# Antibody Fv edits against a Comamonas AlpA family regulator

The target is an AlpA family transcriptional regulator from Comamonas.

Target sequence: MCNLMIENMMKNSISPEDRFLRLPEVLERLTVSRSSFYAGMKTGIFPAPKKLGARTSVWLDSEITEFIRSFYQSK

Starting Fv, numbered sequentially along each chain: VH: EVQLQQFGAELVKPGASVKISCKASGYISDYDLIDWVKQSHGKSLEWIGDILPGDDETVYNQKFKGKATLTVDKSSSTAYMELRSLTSEDTAIYYCARENDGGMDHWGQGTSVTVSS VL: DIVMTQSPSSLSVSAGEKVTMSCKSSQSLLSLLLSKNYLAWYQQKPGQPPKLLISGGSTRASGVPDRFTGSGSGTDFTLTISSVQAEDLAVYYCQNYFKSPYTFGAGTKLELK

Here is the predicted structure of the unmutated complex.
Amino acid sequence: MCNLMIENMMKNSISPEDRFLRLPEVLERLTVSRSSFYAGMKTGIFPAPKKLGARTSVWLDSEITEFIRSFYQSK
Amino acid sequence: EVQLQQFGAELVKPGASVKISCKASGYISDYDLIDWVKQSHGKSLEWIGDILPGDDETVYNQKFKGKATLTVDKSSSTAYMELRSLTSEDTAIYYCARENDGGMDHWGQGTSVTVSS
Amino acid sequence: DIVMTQSPSSLSVSAGEKVTMSCKSSQSLLSLLLSKNYLAWYQQKPGQPPKLLISGGSTRASGVPDRFTGSGSGTDFTLTISSVQAEDLAVYYCQNYFKSPYTFGAGTKLELK
Repeated sequence: MCNLMIENMMKNSISPEDRFLRLPEVLERLTVSRSSFYAGMKTGIFPAPKKLGARTSVWLDSEITEFIRSFYQSK
Repeated sequence: EVQLQQFGAELVKPGASVKISCKASGYISDYDLIDWVKQSHGKSLEWIGDILPGDDETVYNQKFKGKATLTVDKSSSTAYMELRSLTSEDTAIYYCARENDGGMDHWGQGTSVTVSS
Repeated sequence: DIVMTQSPSSLSVSAGEKVTMSCKSSQSLLSLLLSKNYLAWYQQKPGQPPKLLISGGSTRASGVPDRFTGSGSGTDFTLTISSVQAEDLAVYYCQNYFKSPYTFGAGTKLELK
């Protein structure tokens, strides 16, 4: 990872150790079905994906971790 | 109310392909899934895969990868399943169903595919 | 793949009797995050598509009579019909809708004497 990429990640509050997740790993982390996850995205409960190109949906690992933590705290 | 319309029968030769339609009426969200299910005569149900109409994202049962291809035409509200390289083992009724977080709550009437040798 | 095992394979009962059938999954279907079991029951009458009876292990679908009750959690689930009626003659399937591939049991056929 070049120095410019690292600087941009830090400027945007993204840790260099962070990584993108695809939907299967997101579902495993959340322990929900795919249909429940889509229903929650429709209502805004679950975080929306970022698009890498036209057909690739990803989430930041840290974003999913933060969601899980805040979800249990709001219970 | 959601309704899924399928047409009743396809008679096809071994080695050919068939494309089955599932036309939706009523409200179907971009976040609802369209599932496809196979049922051979007198047997249980097998999930083939599903498609998310909002972005064409598909998930397949590994058993049906290479056999089935799922697509959606949003302008006509029609989902399609293409089955290729047909054999007698593909003779079955094929259902489409709408899935949300409450399961597959609306089903088409099914399309009977008969592969004659 | 999650294996769904239904028992018995068939039941023959008189109208008005109570019926209980079992569905066991090879892995837990419980989401702790949502406190939800991803287990559905379907009814299939001859010549018809499956019809959703129960979702989430115990939630009756719209229009399903109160005599149908789903219970259980995790890996062990039960469908109960408190007073069987003539129109309940069907095959009943349980289904995993938690993890791909979504798998169905072999079914329990309900017959009336």

All structures here are computed, and each outcome reflects a prediction about the interface rather than a measured affinity.

## The target helix around Arg34 and Tyr38

The first mutant is heavy-chain L52F/light-chain Y102S. Leu52, in CDR-H2, packs against target Tyr38, while Tyr102, in CDR-L3, only grazes target Arg34. Predicted binding is essentially unchanged, so the starting design remains the parent. Phe52 keeps the same partner, Ser102 has no consistent contact, and heavy-chain Glu57 gains a backbone hydrogen bond with Arg34. Either hydrophobic side chain appears able to cover the target tyrosine.

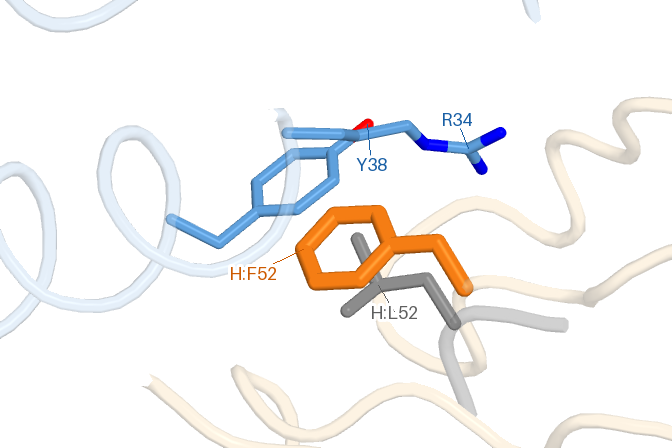
Heavy-chain L52F beside target Arg34 and Tyr38, with the old side chain gray, the new one orange and target residues blue. Here and below, any dashes link polar atoms that lie close in one sampled model; the text counts only contacts that most of the models share.

Heavy-chain D101E lengthens a CDR-H3 aspartate that rests against target Ser36 and Ala39. The modelled interaction holds level, and the edit is not adopted. Glu101 touches only Ala39, suggesting that the Ser36 contact contributes little here.

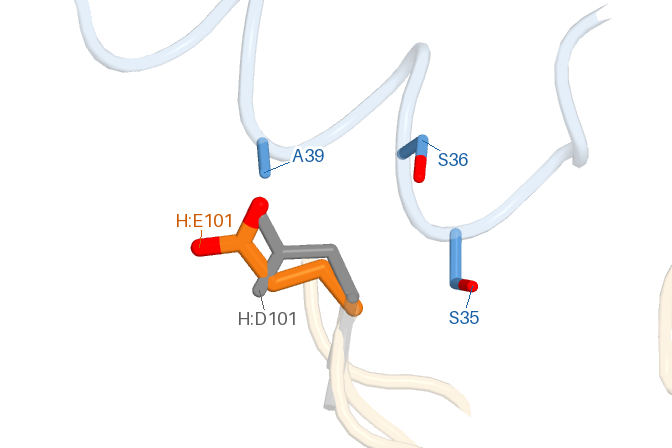
Heavy-chain D101E with target Ser35, Ser36 and Ala39.

## The hydrophobic patch and the Thr31 loop

Light-chain L33N/F98L alters CDR-L1 Leu33, which lies against target Leu30, Phe46 and Phe71, and CDR-L3 Phe98, which covers target Thr31 and Val32. This mutant is a poorer predicted binder and is dropped. Asn33 trades its packing for hydrogen bonds to the target's Leu30 backbone and Tyr72, and Leu98 reaches only Val32. Lost nonpolar contact at either site could be responsible.

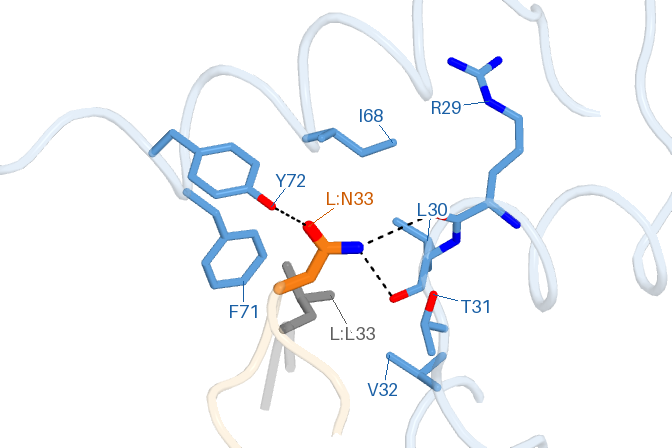
Light-chain L33N among target residues including Leu30, Phe71 and Tyr72.

Heavy-chain L33F/light-chain L33M replaces the CDR-H1 leucine against target Ser35 and Tyr38, and the CDR-L1 leucine on the target's Leu30, Phe46 and Phe71 patch. Predicted binding is stronger, and the mutant becomes the parent. Both residues keep their partners, while Phe33 adds target Arg34 and Met33 adds target Val32, Phe67 and Tyr72. A broad ring and a flexible nonpolar chain probably fill these sites more fully, though their contributions cannot be separated.

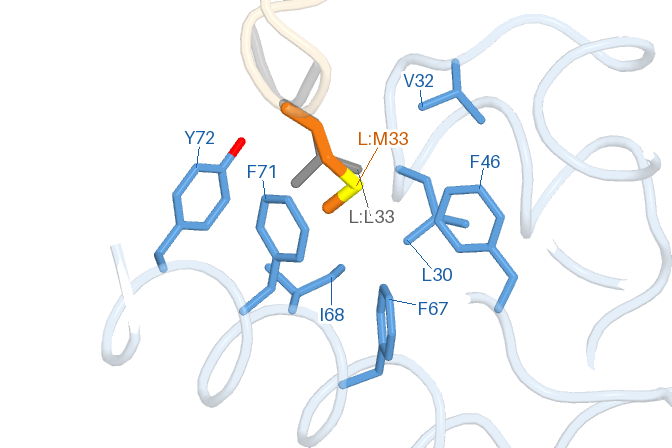
Light-chain L33M with target Leu30, Val32, Phe46, Phe67, Phe71 and Tyr72.

Light-chain K99R changes a CDR-L3 lysine with no consistent target contact. The modelled interaction gets stronger, so Arg99 is carried forward. It forms a salt bridge with target Glu28, packs against target Leu27, and hydrogen-bonds to the backbone of Leu27 and Val32. Elsewhere, heavy-chain Glu99 gains a salt bridge to target Arg34. Since the charge is unchanged, the advantage likely comes from arginine's reach and its ability to donate hydrogen bonds in several directions.

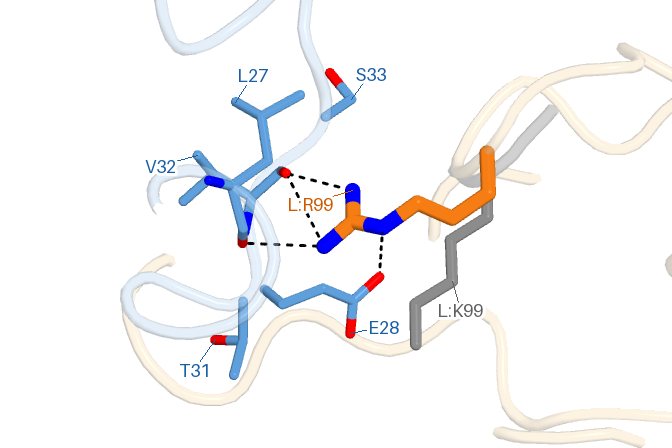
Light-chain K99R with target Leu27, Glu28 and Val32.

## Charged contacts and loop packing

In heavy-chain D50S/light-chain L34P, the edited residues are a CDR-H2 aspartate salt-bridged to target Arg34 and a CDR-L1 leucine against target Val32. Predicted binding is much weaker, and the parent stands. Ser50 still hydrogen-bonds to Arg34, and heavy-chain Asp35 supplies a replacement salt bridge. Pro34 merely brushes target Ser36, however, and light-chain Met33 loses target Val32 and Phe46. Proline may distort CDR-L1, although the missing Asp50 charge could also matter.

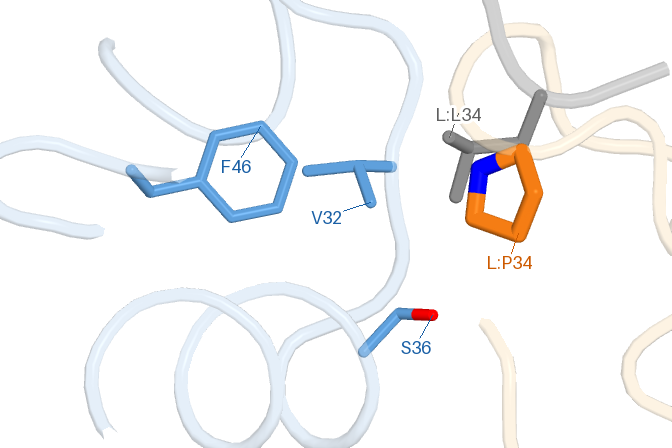
Light-chain L34P with target Val32, Ser36 and Phe46.

Heavy-chain D101E returns on the current parent, where Asp101 hydrogen-bonds to target Ser36 and packs against it and Ala39. The mutant is neither a better nor a poorer predicted binder, so aspartate stays. Glu101 again touches only Ala39, which suggests that even the hydrogen bond is dispensable.

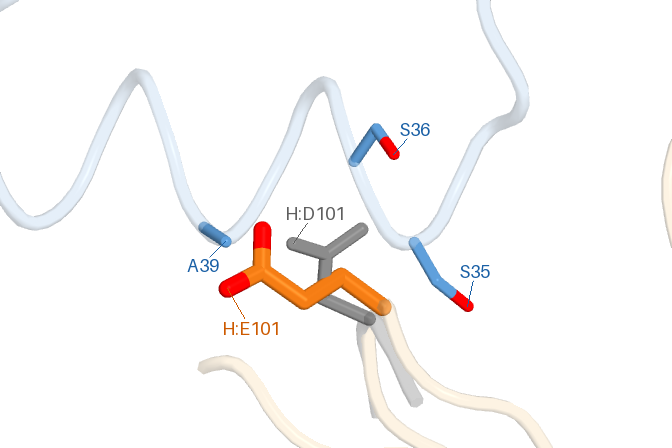
Heavy-chain D101E near target Ser35, Ser36 and Ala39.

Light-chain L32F/R99L changes CDR-L1 Leu32, which has a backbone hydrogen bond with target Thr31, and Arg99, which engages target Leu27, Glu28 and Val32. The modelled interaction gets weaker, and neither edit is kept. Phe32 only skims target Tyr72, Leu99 makes no lasting contact, and heavy-chain Glu99 loses its salt bridge. Leucine cannot replace arginine's polar bonds, a likely cause given the K99R result, though Phe32 may contribute.

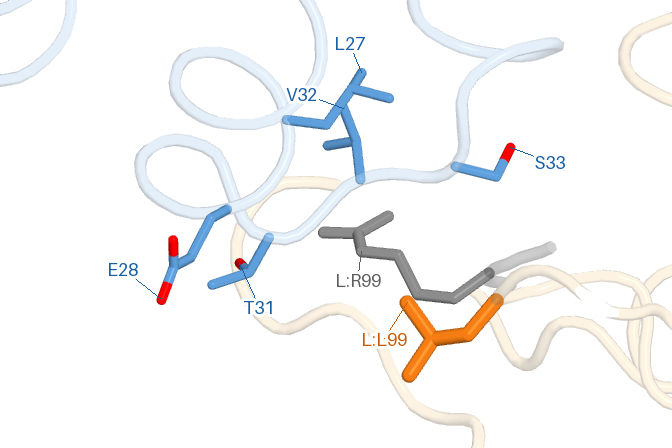
Light-chain R99L with target Leu27, Glu28 and Val32.

Heavy-chain L52F/light-chain S31F puts phenylalanine in place of the leucine on target Tyr38 and the CDR-L1 serine hydrogen-bonded to the target's Thr31 backbone. The result is a much poorer predicted binder and is discarded. Its placement is too uncertain for contacts to be assigned. Because L52F was tolerated in an earlier pairing, suspicion falls on Phe31, which is bulky and lacks the hydroxyl.

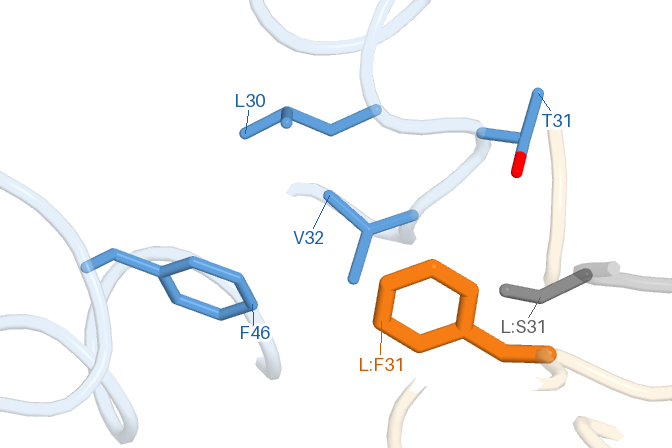
Light-chain S31F with target Leu30, Thr31, Val32 and Phe46.

## The light-chain loops and neighbouring heavy-chain sites

Heavy-chain S29T/light-chain F98G edits a CDR-H1 serine at the fringe of target Lys42 and the ring covering target Thr31, Val32 and Ser33. Predicted binding is weaker, leaving the parent in place. Thr29 remains peripheral, Gly98 makes only a glancing contact with Ser33, and light-chain Arg99 loses its hydrogen bond to target Leu27. Uncovering the target loop is the more plausible cause.

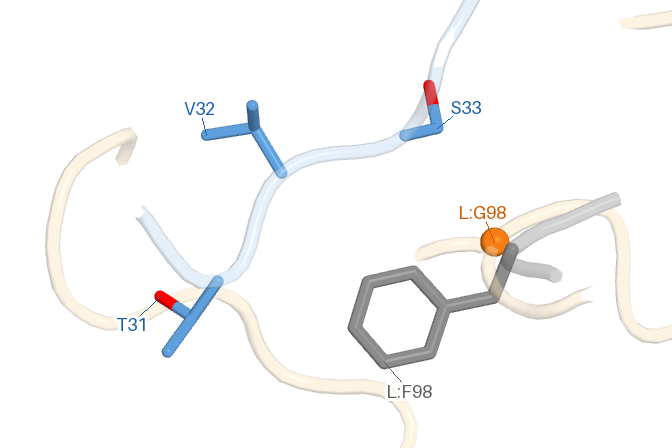
Light-chain F98G with target Thr31, Val32 and Ser33.

Light-chain Y97N/F98E replaces adjacent CDR-L3 aromatics: Tyr97, which grazes target Ser33, and Phe98, on the same target loop. The modelled interaction gets much weaker, and the pair is rejected. No reliable bound arrangement emerges. A carboxylate is probably ill-suited to covering target Val32, and Tyr97 may help support CDR-L3.

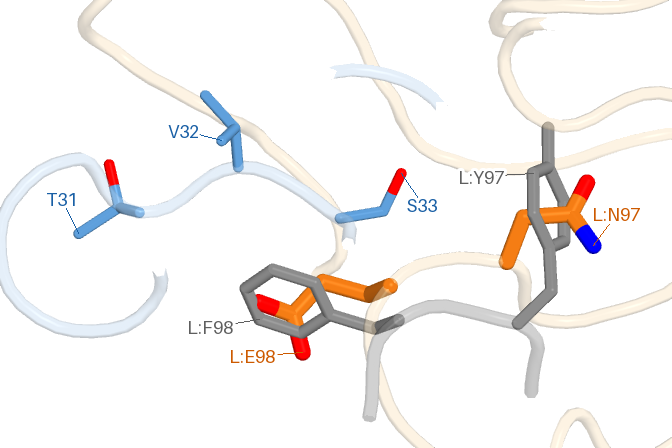
Light-chain Y97N/F98E with target Thr31, Val32 and Ser33.

Heavy-chain V59P/light-chain M33Y changes a CDR-H2 valine in marginal contact with target Arg34 and the methionine in the target's hydrophobic patch. Predicted binding is much weaker, so the parent is retained. Pro59 packs against Arg34, but heavy-chain Glu99 loses its salt bridge there. Tyr33 keeps target Leu30 and Phe71 and reaches Ile68 and Tyr72, while giving up Val32, Phe46 and Phe67. The rigid ring may fit the patch less well, or proline may strain CDR-H2.

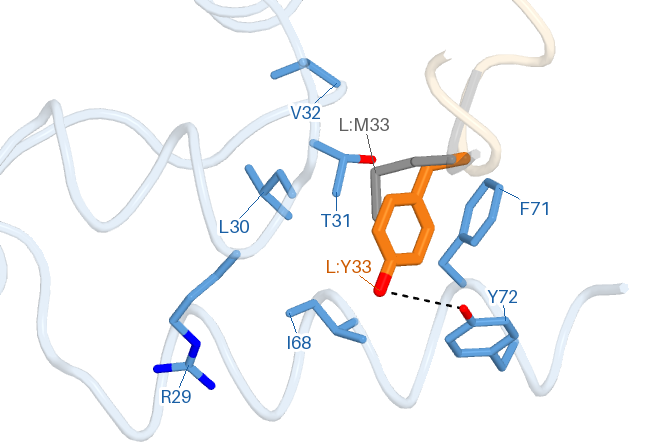
Light-chain M33Y among target residues including Leu30, Ile68, Phe71 and Tyr72.

Light-chain Y102W enlarges the CDR-L3 ring at the edge of target Arg34. This yields a poorer predicted binder, and tyrosine stays. Trp102 touches Arg34 just as lightly, so the contacts do not explain the difference.

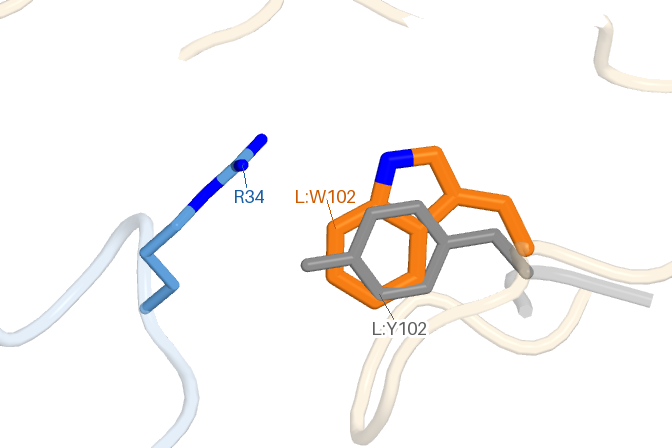
Light-chain Y102W beside target Arg34.

Light-chain S31P/L32S alters neighbouring CDR-L1 residues that both hydrogen-bond with target Thr31. The modelled interaction gets weaker, and the edits are set aside. Pro31 only packs against Thr31, while Ser32 hydrogen-bonds to target Tyr72 instead. These contacts apparently do not make up for the lost bonds to the target loop.

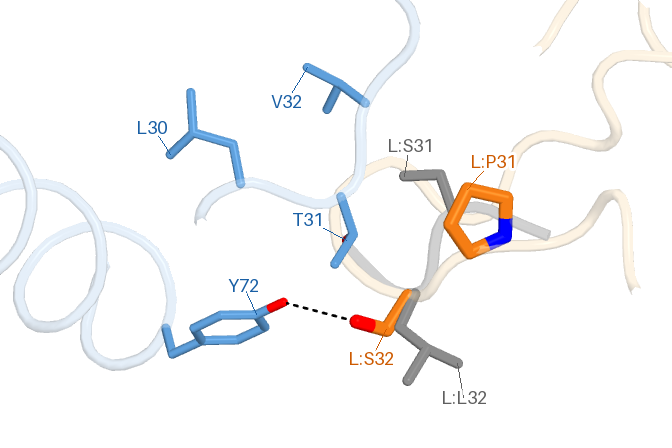
Light-chain S31P/L32S with target Leu30, Thr31, Val32 and Tyr72.

## The target serines and the Tyr38 helix

Light-chain Y38K/F98W edits two aromatics. CDR-L1 Tyr38 packs against target Val32, Ser33 and Ser36 and hydrogen-bonds to the Ser33 backbone and Ser36, while Phe98 covers target Thr31 through Ser33. The mutant is a better predicted binder and takes over as parent. Lys38 hydrogen-bonds to target Ser33, Ser35 and Ser36, Trp98 keeps the phenylalanine's partners, and light-chain Tyr102 now packs against target Arg34. A flexible amine plausibly suits the clustered serines and a larger ring the loop, but neither edit is tested alone.

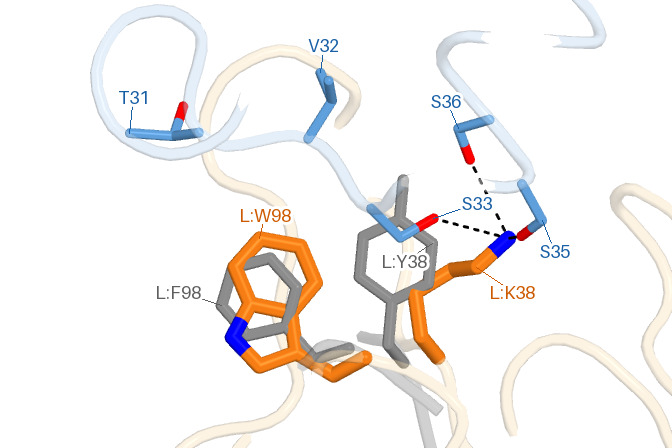
Light-chain Y38K/F98W with target Thr31, Val32, Ser33, Ser35 and Ser36.

Heavy-chain Y31D/light-chain K38Y replaces the CDR-H1 tyrosine lying on target Tyr38, Met41 and Lys42, and reverts the lysine bonded to the target serines. Predicted binding is weaker, and both edits are dropped. Asp31 contacts only Lys42, and the restored tyrosine hydrogen-bonds only to Ser36. Reduced helix packing, reduced serine bonding or both could account for this.

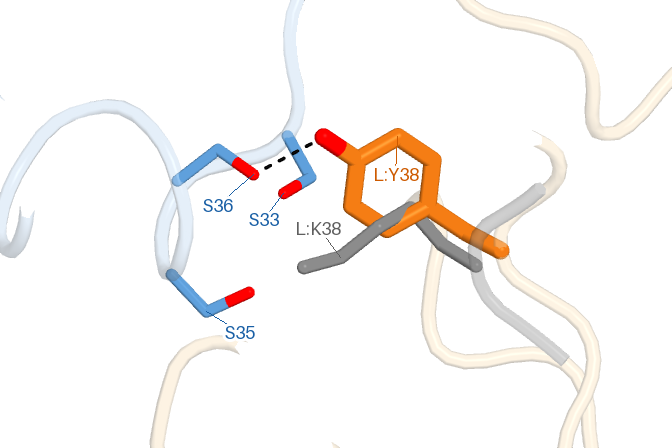
Light-chain K38Y with target Ser33, Ser35 and Ser36.

## The resulting interface

The best design overall carries heavy-chain L33F and light-chain L33M/Y38K/F98W/K99R. It is a much better predicted binder than the starting Fv, and its interface is modelled with confidence.

Final Fv: VH: EVQLQQFGAELVKPGASVKISCKASGYISDYDFIDWVKQSHGKSLEWIGDILPGDDETVYNQKFKGKATLTVDKSSSTAYMELRSLTSEDTAIYYCARENDGGMDHWGQGTSVTVSS VL: DIVMTQSPSSLSVSAGEKVTMSCKSSQSLLSLMLSKNKLAWYQQKPGQPPKLLISGGSTRASGVPDRFTGSGSGTDFTLTISSVQAEDLAVYYCQNYWRSPYTFGAGTKLELK

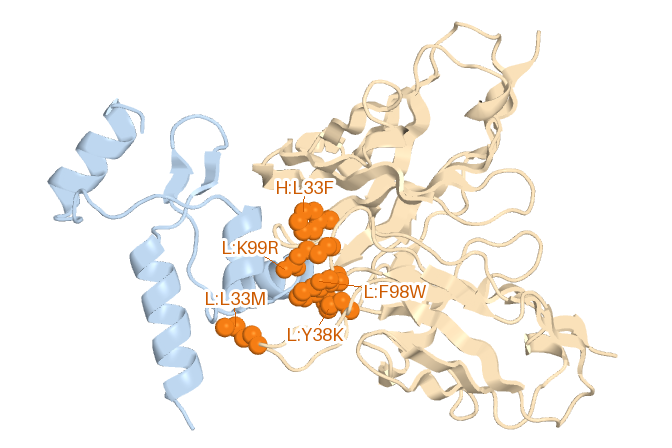
The final complex, with the target pale blue, the binder pale orange and side chains that differ from the start as orange spheres.

On the light chain, the predictions favor a flexible nonpolar residue at 33 for the target's Leu30, Phe46, Phe67 and Phe71 patch, and a large aromatic at 98 over target Thr31 through Ser33. They favor lysine at 38 for the target serines, with Ser31 and Leu34 holding the target loop. The clearest single preference is arginine at 99, facing target Glu28 and nearby backbone.

On the heavy chain, the favored design covers target Tyr38 with hydrophobic Tyr31, Phe33 and Leu52. Its acidic residues meet the target's basic ones: Asp50 and Glu99 pair with Arg34, Asp55 with Lys51, and Asp56 with Arg55. Position 101 accepts either acid.

The predictions disfavor tryptophan at light-chain 102. On evidence from paired edits, they also argue against proline at light-chain 31 or 34 or heavy-chain 59, a bulky ring at light-chain 31, asparagine or tyrosine at light-chain 33, and smaller or acidic residues at light-chain 98.